# Fitting a minibinder to guanosine deaminase

This site poses the problem of covering aromatic and sulfur-containing side chains without stranding the charges among them. It runs from a loop across neighbouring helices of a seed-plant guanosine deaminase (isoform X1), and the binder has 65 residues. Every structure and binding effect described here is computed, not measured.

Target sequence: MASVISCNEKGNHTMCFSAVEDRDFQFLSMAIKEAYNAVESEDGAPFGAVVVCGEEVVVSCHNMGLKQTDPTAHAEVVAIREACKKLERTHLPDCEIYSSCEPCSMCFGAIQLTKFKRLFYGANVESAISAGLEATISNALRGTGVYQKTNIIVDKAYGCLADMAEKVFEDTRAIK

Starting binder: WNEEEFFRKAFRLFKERLREKPDGPQRERYERLFERFMEFLREWLRGRPVDSQAFIDFMEELLDS

The predicted pose of the binder on its target:
Amino acid sequence: MASVISCNEKGNHTMCFSAVEDRDFQFLSMAIKEAYNAVESEDGAPFGAVVVCGEEVVVSCHNMGLKQTDPTAHAEVVAIREACKKLERTHLPDCEIYSSCEPCSMCFGAIQLTKFKRLFYGANVESAISAGLEATISNALRGTGVYQKTNIIVDKAYGCLADMAEKVFEDTRAIK
Amino acid sequence: WNEEEFFRKAFRLFKERLREKPDGPQRERYERLFERFMEFLREWLRGRPVDSQAFIDFMEELLDS
């Protein structure tokens, strides 16, 4: 059983099934797709975010930093603004946010202000930093204790889904 | 068809069936099907066209296993 949830090597992708809920697979995959779209469209850096209430996608967004000439237009901030506008609410305690990459301190602050039930993220912020993405604030919040001081459930993807989120940075580097 | 719903459905099926399969040829067959699933998923995530008929045929093969 424990070996089924480990996905450490290529070819072991099936080992991750039991640890991942199918709704989390769907919604994080959508955030990952948005991350690719951000670069393809030249809208911004390769980061995506999806806001979900129950089983319903409210918004699916990505980084707009280049298109809007706005260093604060991170995927999470864009998604929060659009979701709150669409639902006409400033607090979303019945909603979850899925981020293709661990939110920076600015974005986590926005997530806290919105009072989401849960944050689910794919890639570690260190991977974005290693890829040279300067839009990312350079310190992970993970391990600082800040997640434990909120009412927000913070979950991270593991296994093949996390690997796919990490691969975004390799796939979207400016390599011709 | 709705690609997100199909990918979610396929993922759920792999999760259920691999949990129930002992080591052996049938599990190895599901692992090979999973590698094909990951290839479809990766192309879709990158915004590449997914051949809908090929994916439907893959899903039918998975369900028949």

Each variant is built on and compared with the parent, the best design so far. Substitutions are always in the binder.

## 1. Positions 11 and 45

Tryptophan replaces both Phe11, which lies against the target's Phe17, Val20 and Phe25, and Leu45, which touches its Ser29, Ile32, Lys33, Tyr36 and Met164. The predicted effect is negative. Both indoles keep those partners and Trp45 hydrogen-bonds to Ser29, but binder Leu41 loses Met164, so the added bulk may disturb neighbouring packing.

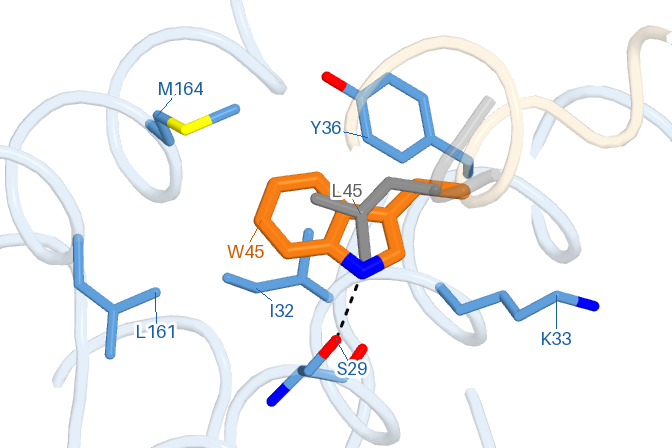
Tryptophan (orange) in place of Leu45 (gray), with target residues in blue, including Ser29, Lys33 and Tyr36. The close-ups each come from a single predicted structure, whose polar contacts are dashed; the text follows the consensus of the predictions, so the two can differ.

## 2. Positions 8 and 18

Valine takes the place of Arg8, which contacts the target's Asp22, Arg23, Gln26 and Glu55, and phenylalanine that of Leu18, beside its Thr14 and Phe17. The modelled interface improves, and this becomes the parent. Val8 keeps only Gln26, while Phe18 meets His13 and Phe17 and makes a backbone hydrogen bond to Thr14. Better coverage of the loop may outweigh the lost salt bridge to Glu55.

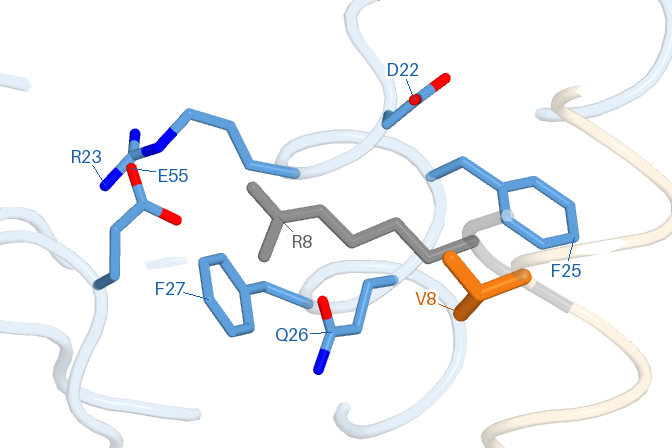
Valine in place of Arg8, near target Asp22, Arg23, Gln26 and Glu55.

## 3. Positions 27 and 47

Glutamine replaces Arg27, which grazes the target's Gly11 and Thr14, and lysine replaces Gly47, a loop residue just reaching its Lys33. The pair is predicted to impair binding. Lys47 contacts target Lys33 and hydrogen-bonds to Asn37, but binder Trp44 loses its backbone bond to Lys33 and Arg42 its salt bridge to Asp171. Perhaps the loop needs glycine's flexibility.

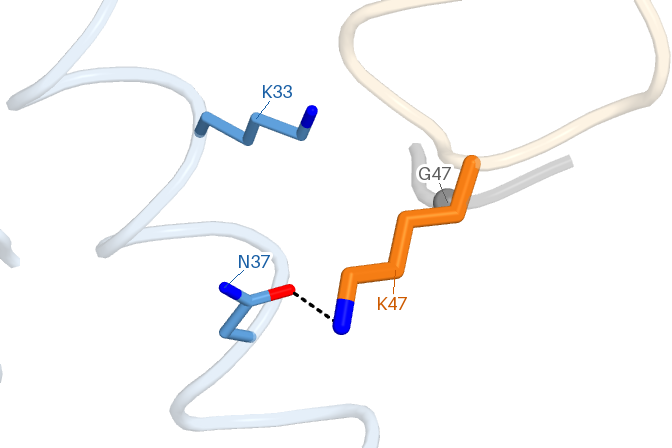
Lysine in place of Gly47, beside target Lys33 and Asn37.

## 4. Position 42

Here phenylalanine stands in place of Arg42, which lies along the target's Met164 and Lys167 and pairs with its Asp171. This is predicted to be advantageous and is carried forward. The ring keeps Met164 and Lys167 and adds Tyr36, while binder Leu41 regains Met164. An aromatic face probably suits this largely nonpolar patch, and binder Arg46 is there to pair with Asp171.

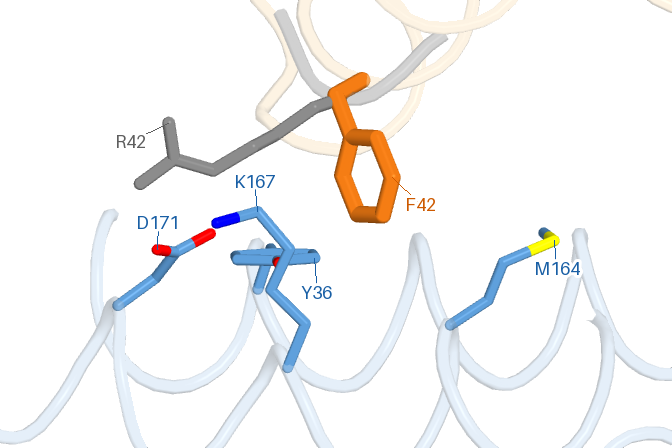
Phenylalanine in place of Arg42, among target Tyr36, Met164, Lys167 and Asp171.

## 5. Positions 31 and 45

Glu31, against the target's His13, becomes glutamine, and Leu45, spanning its Ser29, Ile32, Lys33 and Tyr36, becomes alanine. The modelled interface deteriorates. Gln31 only brushes the target loop, Ala45 keeps just Tyr36, and binder Met38 loses Met164. Packing lost without compensation is a plausible cause, though either substitution could be responsible.

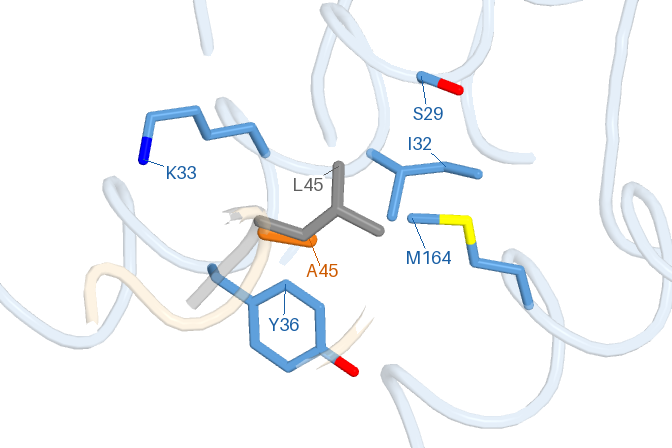
Alanine in place of Leu45, facing target Ser29, Ile32, Lys33 and Tyr36.

## 6. Positions 14 and 46

Glutamate replaces Phe14, which rests on the target's Phe17, and methionine replaces Arg46, which touches its Tyr36 and pairs with Asp171 near Lys167. The predicted effect is strongly negative, and the binder cannot be placed reliably. A carboxylate beside an aromatic ring and a lost salt bridge could each contribute.

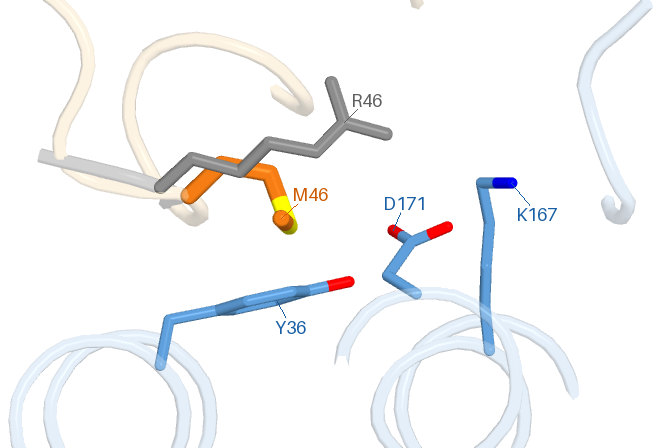
Methionine in place of Arg46, laid onto the parent's pose near target Tyr36, Lys167 and Asp171.

## 7. Positions 7 and 34

This variant has methionine in place of Phe7, marginally in contact with the target's Phe25, and glutamate in place of Phe34, which sits on its Phe17. The combination is predicted to be deleterious. Met7 remains marginal, Glu34 makes only glancing contacts, and both it and binder Phe18 leave Phe17. The charge probably disrupts the aromatic cluster.

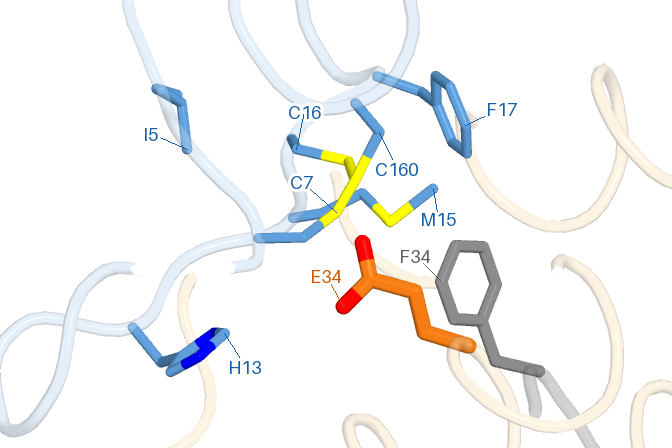
Glutamate in place of Phe34, near target His13, Cys16, Phe17 and Cys160.

## 8. Positions 45 and 46

Glutamine replaces Leu45, on the target's helix from Ser29 to Tyr36, and lysine replaces Arg46, the partner of its Asp171. Together they are predicted to be severely damaging, and no dependable binding arrangement emerges. An amide may suit the nonpolar contact poorly, and lysine, though still positive, may not reproduce arginine's reach and hydrogen bonding.

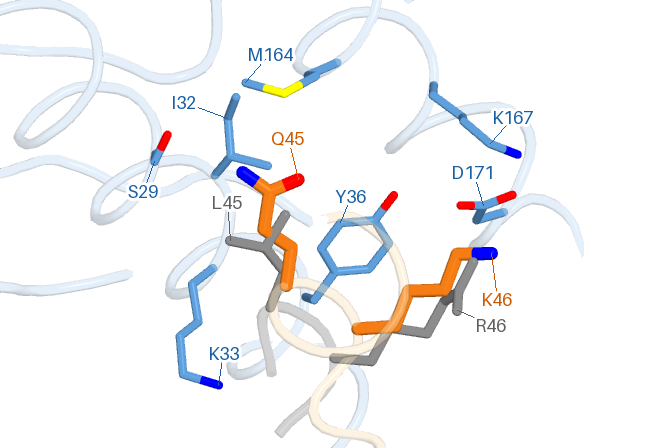
Glutamine and lysine in place of Leu45 and Arg46, with target Ile32, Tyr36 and Asp171.

## 9. Positions 8 and 34

Val8, touching the target's Gln26, becomes leucine, and Phe34, against its Phe17, becomes histidine. Binding is predicted to be impaired. Leu8 adds target Asp22, but His34 lies on Cys16 and Cys160 instead of Phe17, which binder Phe18 also leaves. As with glutamate, a more polar residue at 34 seems to loosen the cluster.

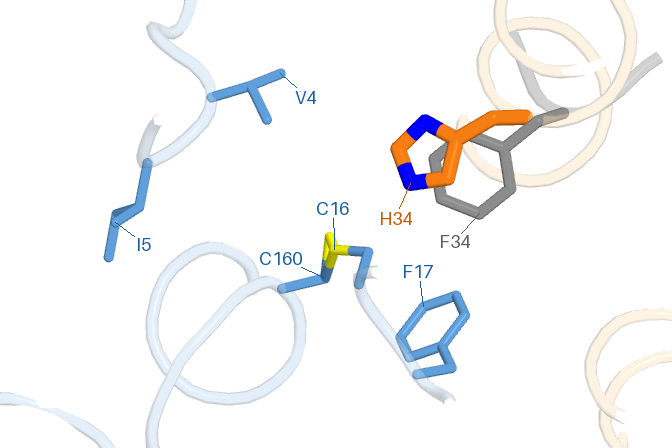
Histidine in place of Phe34, near target Cys16, Phe17 and Cys160.

## 10. Positions 4 and 15

Methionine replaces Glu4, which contacts the target's Gln26 and Met30. Glutamine replaces Lys15, which touches the target's Phe17, bonds to its Val20 backbone and pairs with Asp22. The pair is predicted to be beneficial and enters the parent. Met4 lies against Gln26, and Gln15 keeps the backbone bond while also packing against Val20. Binder Phe7, Val8 and Phe34 gain contacts too, suggesting that closer packing repays the lost polar interactions.

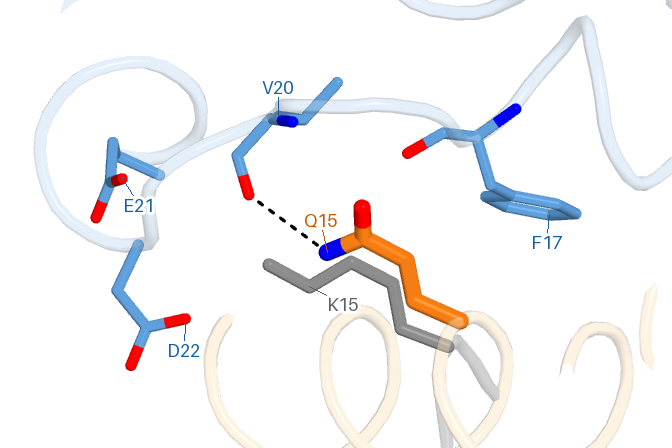
Glutamine in place of Lys15, beside target Phe17, Val20 and Asp22.

## 11. Positions 12 and 18

Asparagine takes the place of Arg12, salt-bridged to the target's Asp22, and valine that of Phe18, on its Phe17. The modelled interface deteriorates sharply. Asn12 still hydrogen-bonds to Asp22 and Val18 still reaches Phe17, while binder Phe7 loses Phe25. These modest differences hardly explain so large an effect, although Asp22 has now lost both its cationic binder partners.

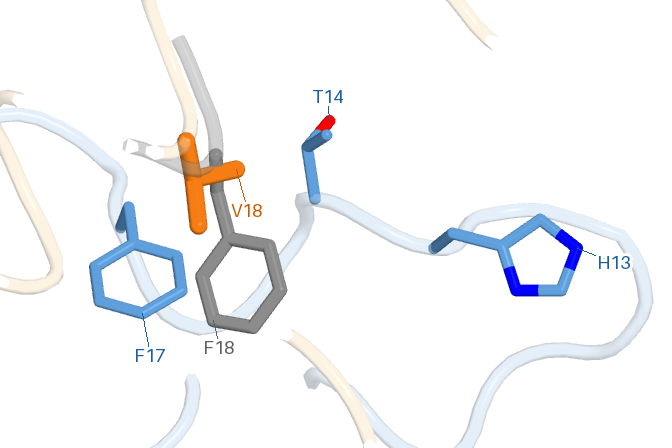
Valine in place of Phe18, near target His13, Thr14 and Phe17.

## 12. Position 14

Leucine replaces Phe14, which in this parent only skims the target's Phe17. The substitution is predicted to be neutral, and the parent is kept. Leu14 makes the same light contact, and binder Phe37 picks up target Phe25. A ring appears unnecessary here.

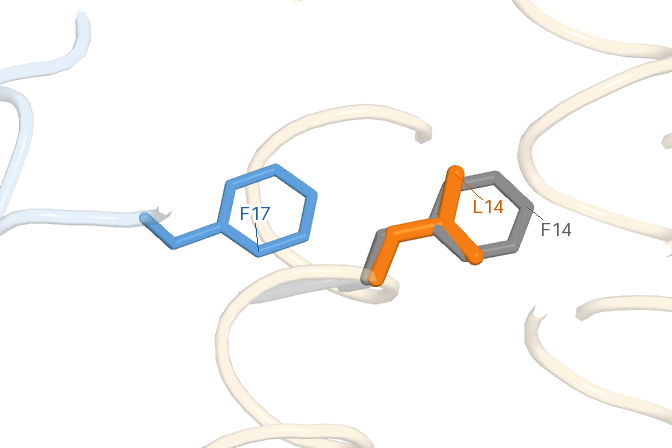
Leucine in place of Phe14, beside target Phe17.

## 13. Positions 41 and 45

Phenylalanine replaces Leu41, between the target's Phe25 and Met164, and alanine replaces Leu45, against its Ser29, Ile32, Lys33 and Tyr36. This is predicted to improve binding, and both are retained. Phe41 adds Ser29 and Ala45 keeps only Tyr36. The binder shifts, bringing its Phe11 onto target Leu161 and its Arg27 to the Met15 backbone. Since Ala45 also appeared in variant 5, context probably matters: the larger ring one helical turn away may use the space it frees.

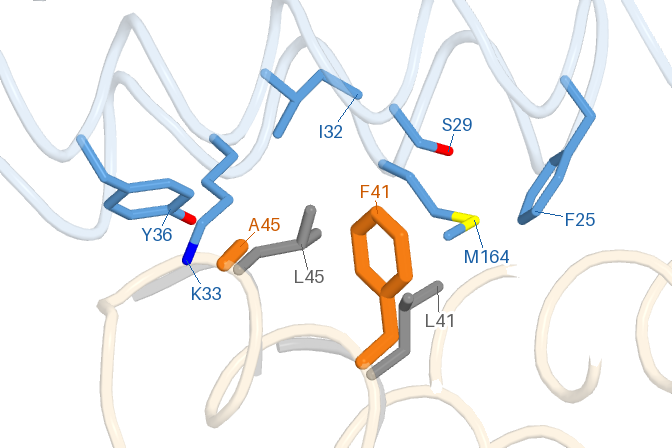
Phenylalanine and alanine in place of Leu41 and Leu45, with target Phe25, Ser29, Tyr36 and Met164.

## 14. Positions 27 and 60

Glutamate replaces Arg27, hydrogen-bonded to the target's Met15 backbone, and arginine replaces Glu60, which has no consistent target contact. Both together are predicted to be tolerated, without displacing the parent. Arg60 stays clear of the target, Glu27 only grazes its Thr14, and binder Glu31 and Glu35 lose their loop contacts. These peripheral interactions seem to contribute little.

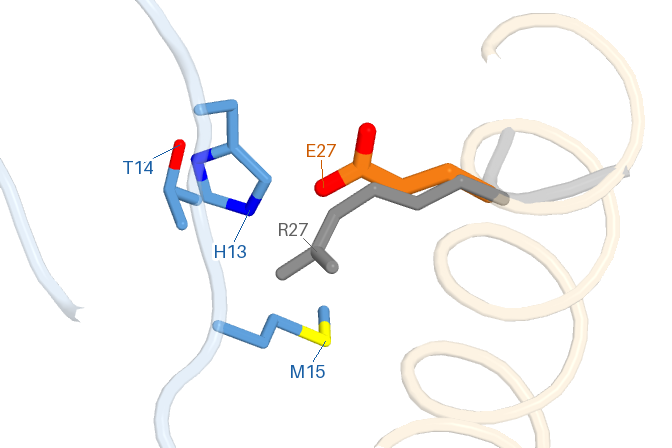
Glutamate in place of Arg27, near target His13, Thr14 and Met15.

## 15. Positions 27 and 38

Glutamate again replaces Arg27, bonded to the target's Met15 backbone, now with leucine in place of Met38, which scarcely reaches its Met164. The predicted effect is negligible, so the parent stands. Leu38 and binder Phe11 settle against Met164, while the same loop contacts disappear. Small gains and losses may cancel.

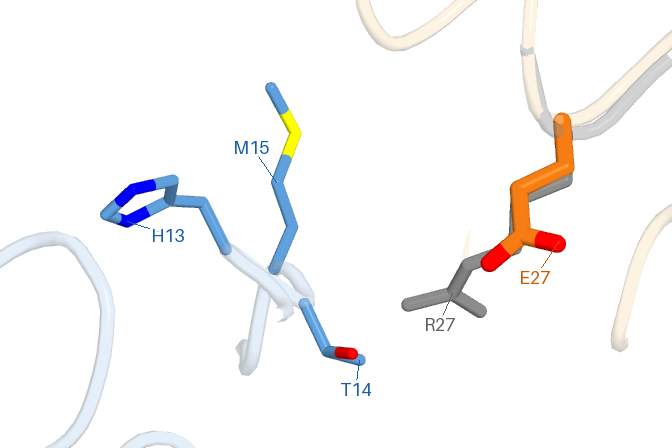
Glutamate in place of Arg27, alongside the target loop of His13, Thr14 and Met15.

## What the target wants

The best design is variant 13, with a confidently modelled interface and predicted binding far better than the start's. It carries the substitutions to Met4, Val8, Gln15, Phe18, Phe41, Phe42 and Ala45.

Final binder: WNEMEFFVKAFRLFQERFREKPDGPQRERYERLFERFMEFFFEWARGRPVDSQAFIDFMEELLDS

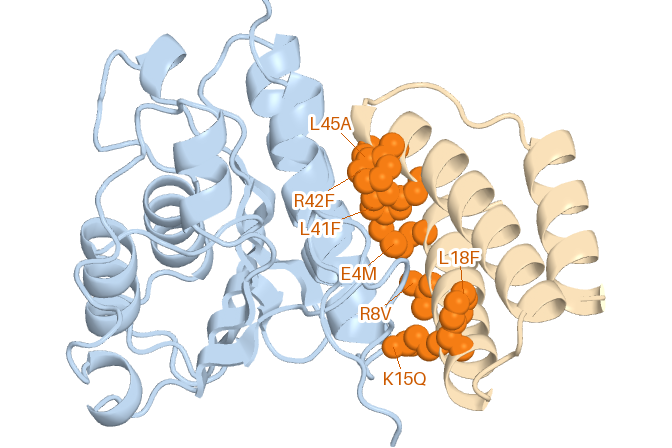
The final complex, with the target pale blue, the binder pale orange and side chains differing from the start as orange spheres.

The predictions favor phenylalanines at binder positions 11, 18 and 34 around the target's Phe17, and at 41 and 42 across its Phe25, Tyr36 and Met164. Only the gain at 42 is isolated by a single substitution. Position 45 suits leucine beside Leu41, or alanine beside Phe41. Nonpolar residues at 4 and 8 cover the target's Gln26, and glutamine at 15 satisfies its Val20 backbone.

They also favor keeping Arg12 and Arg46 opposite the target's Asp22 and Asp171, although each was replaced only alongside another residue. Position 14 accepts leucine, and 27, 38 and 60 appear permissive. The combinations to avoid are those with polar residues at 34, glutamate at 14, glutamine at 45, valine at 18, lysine at 47, or tryptophans at 11 and 45.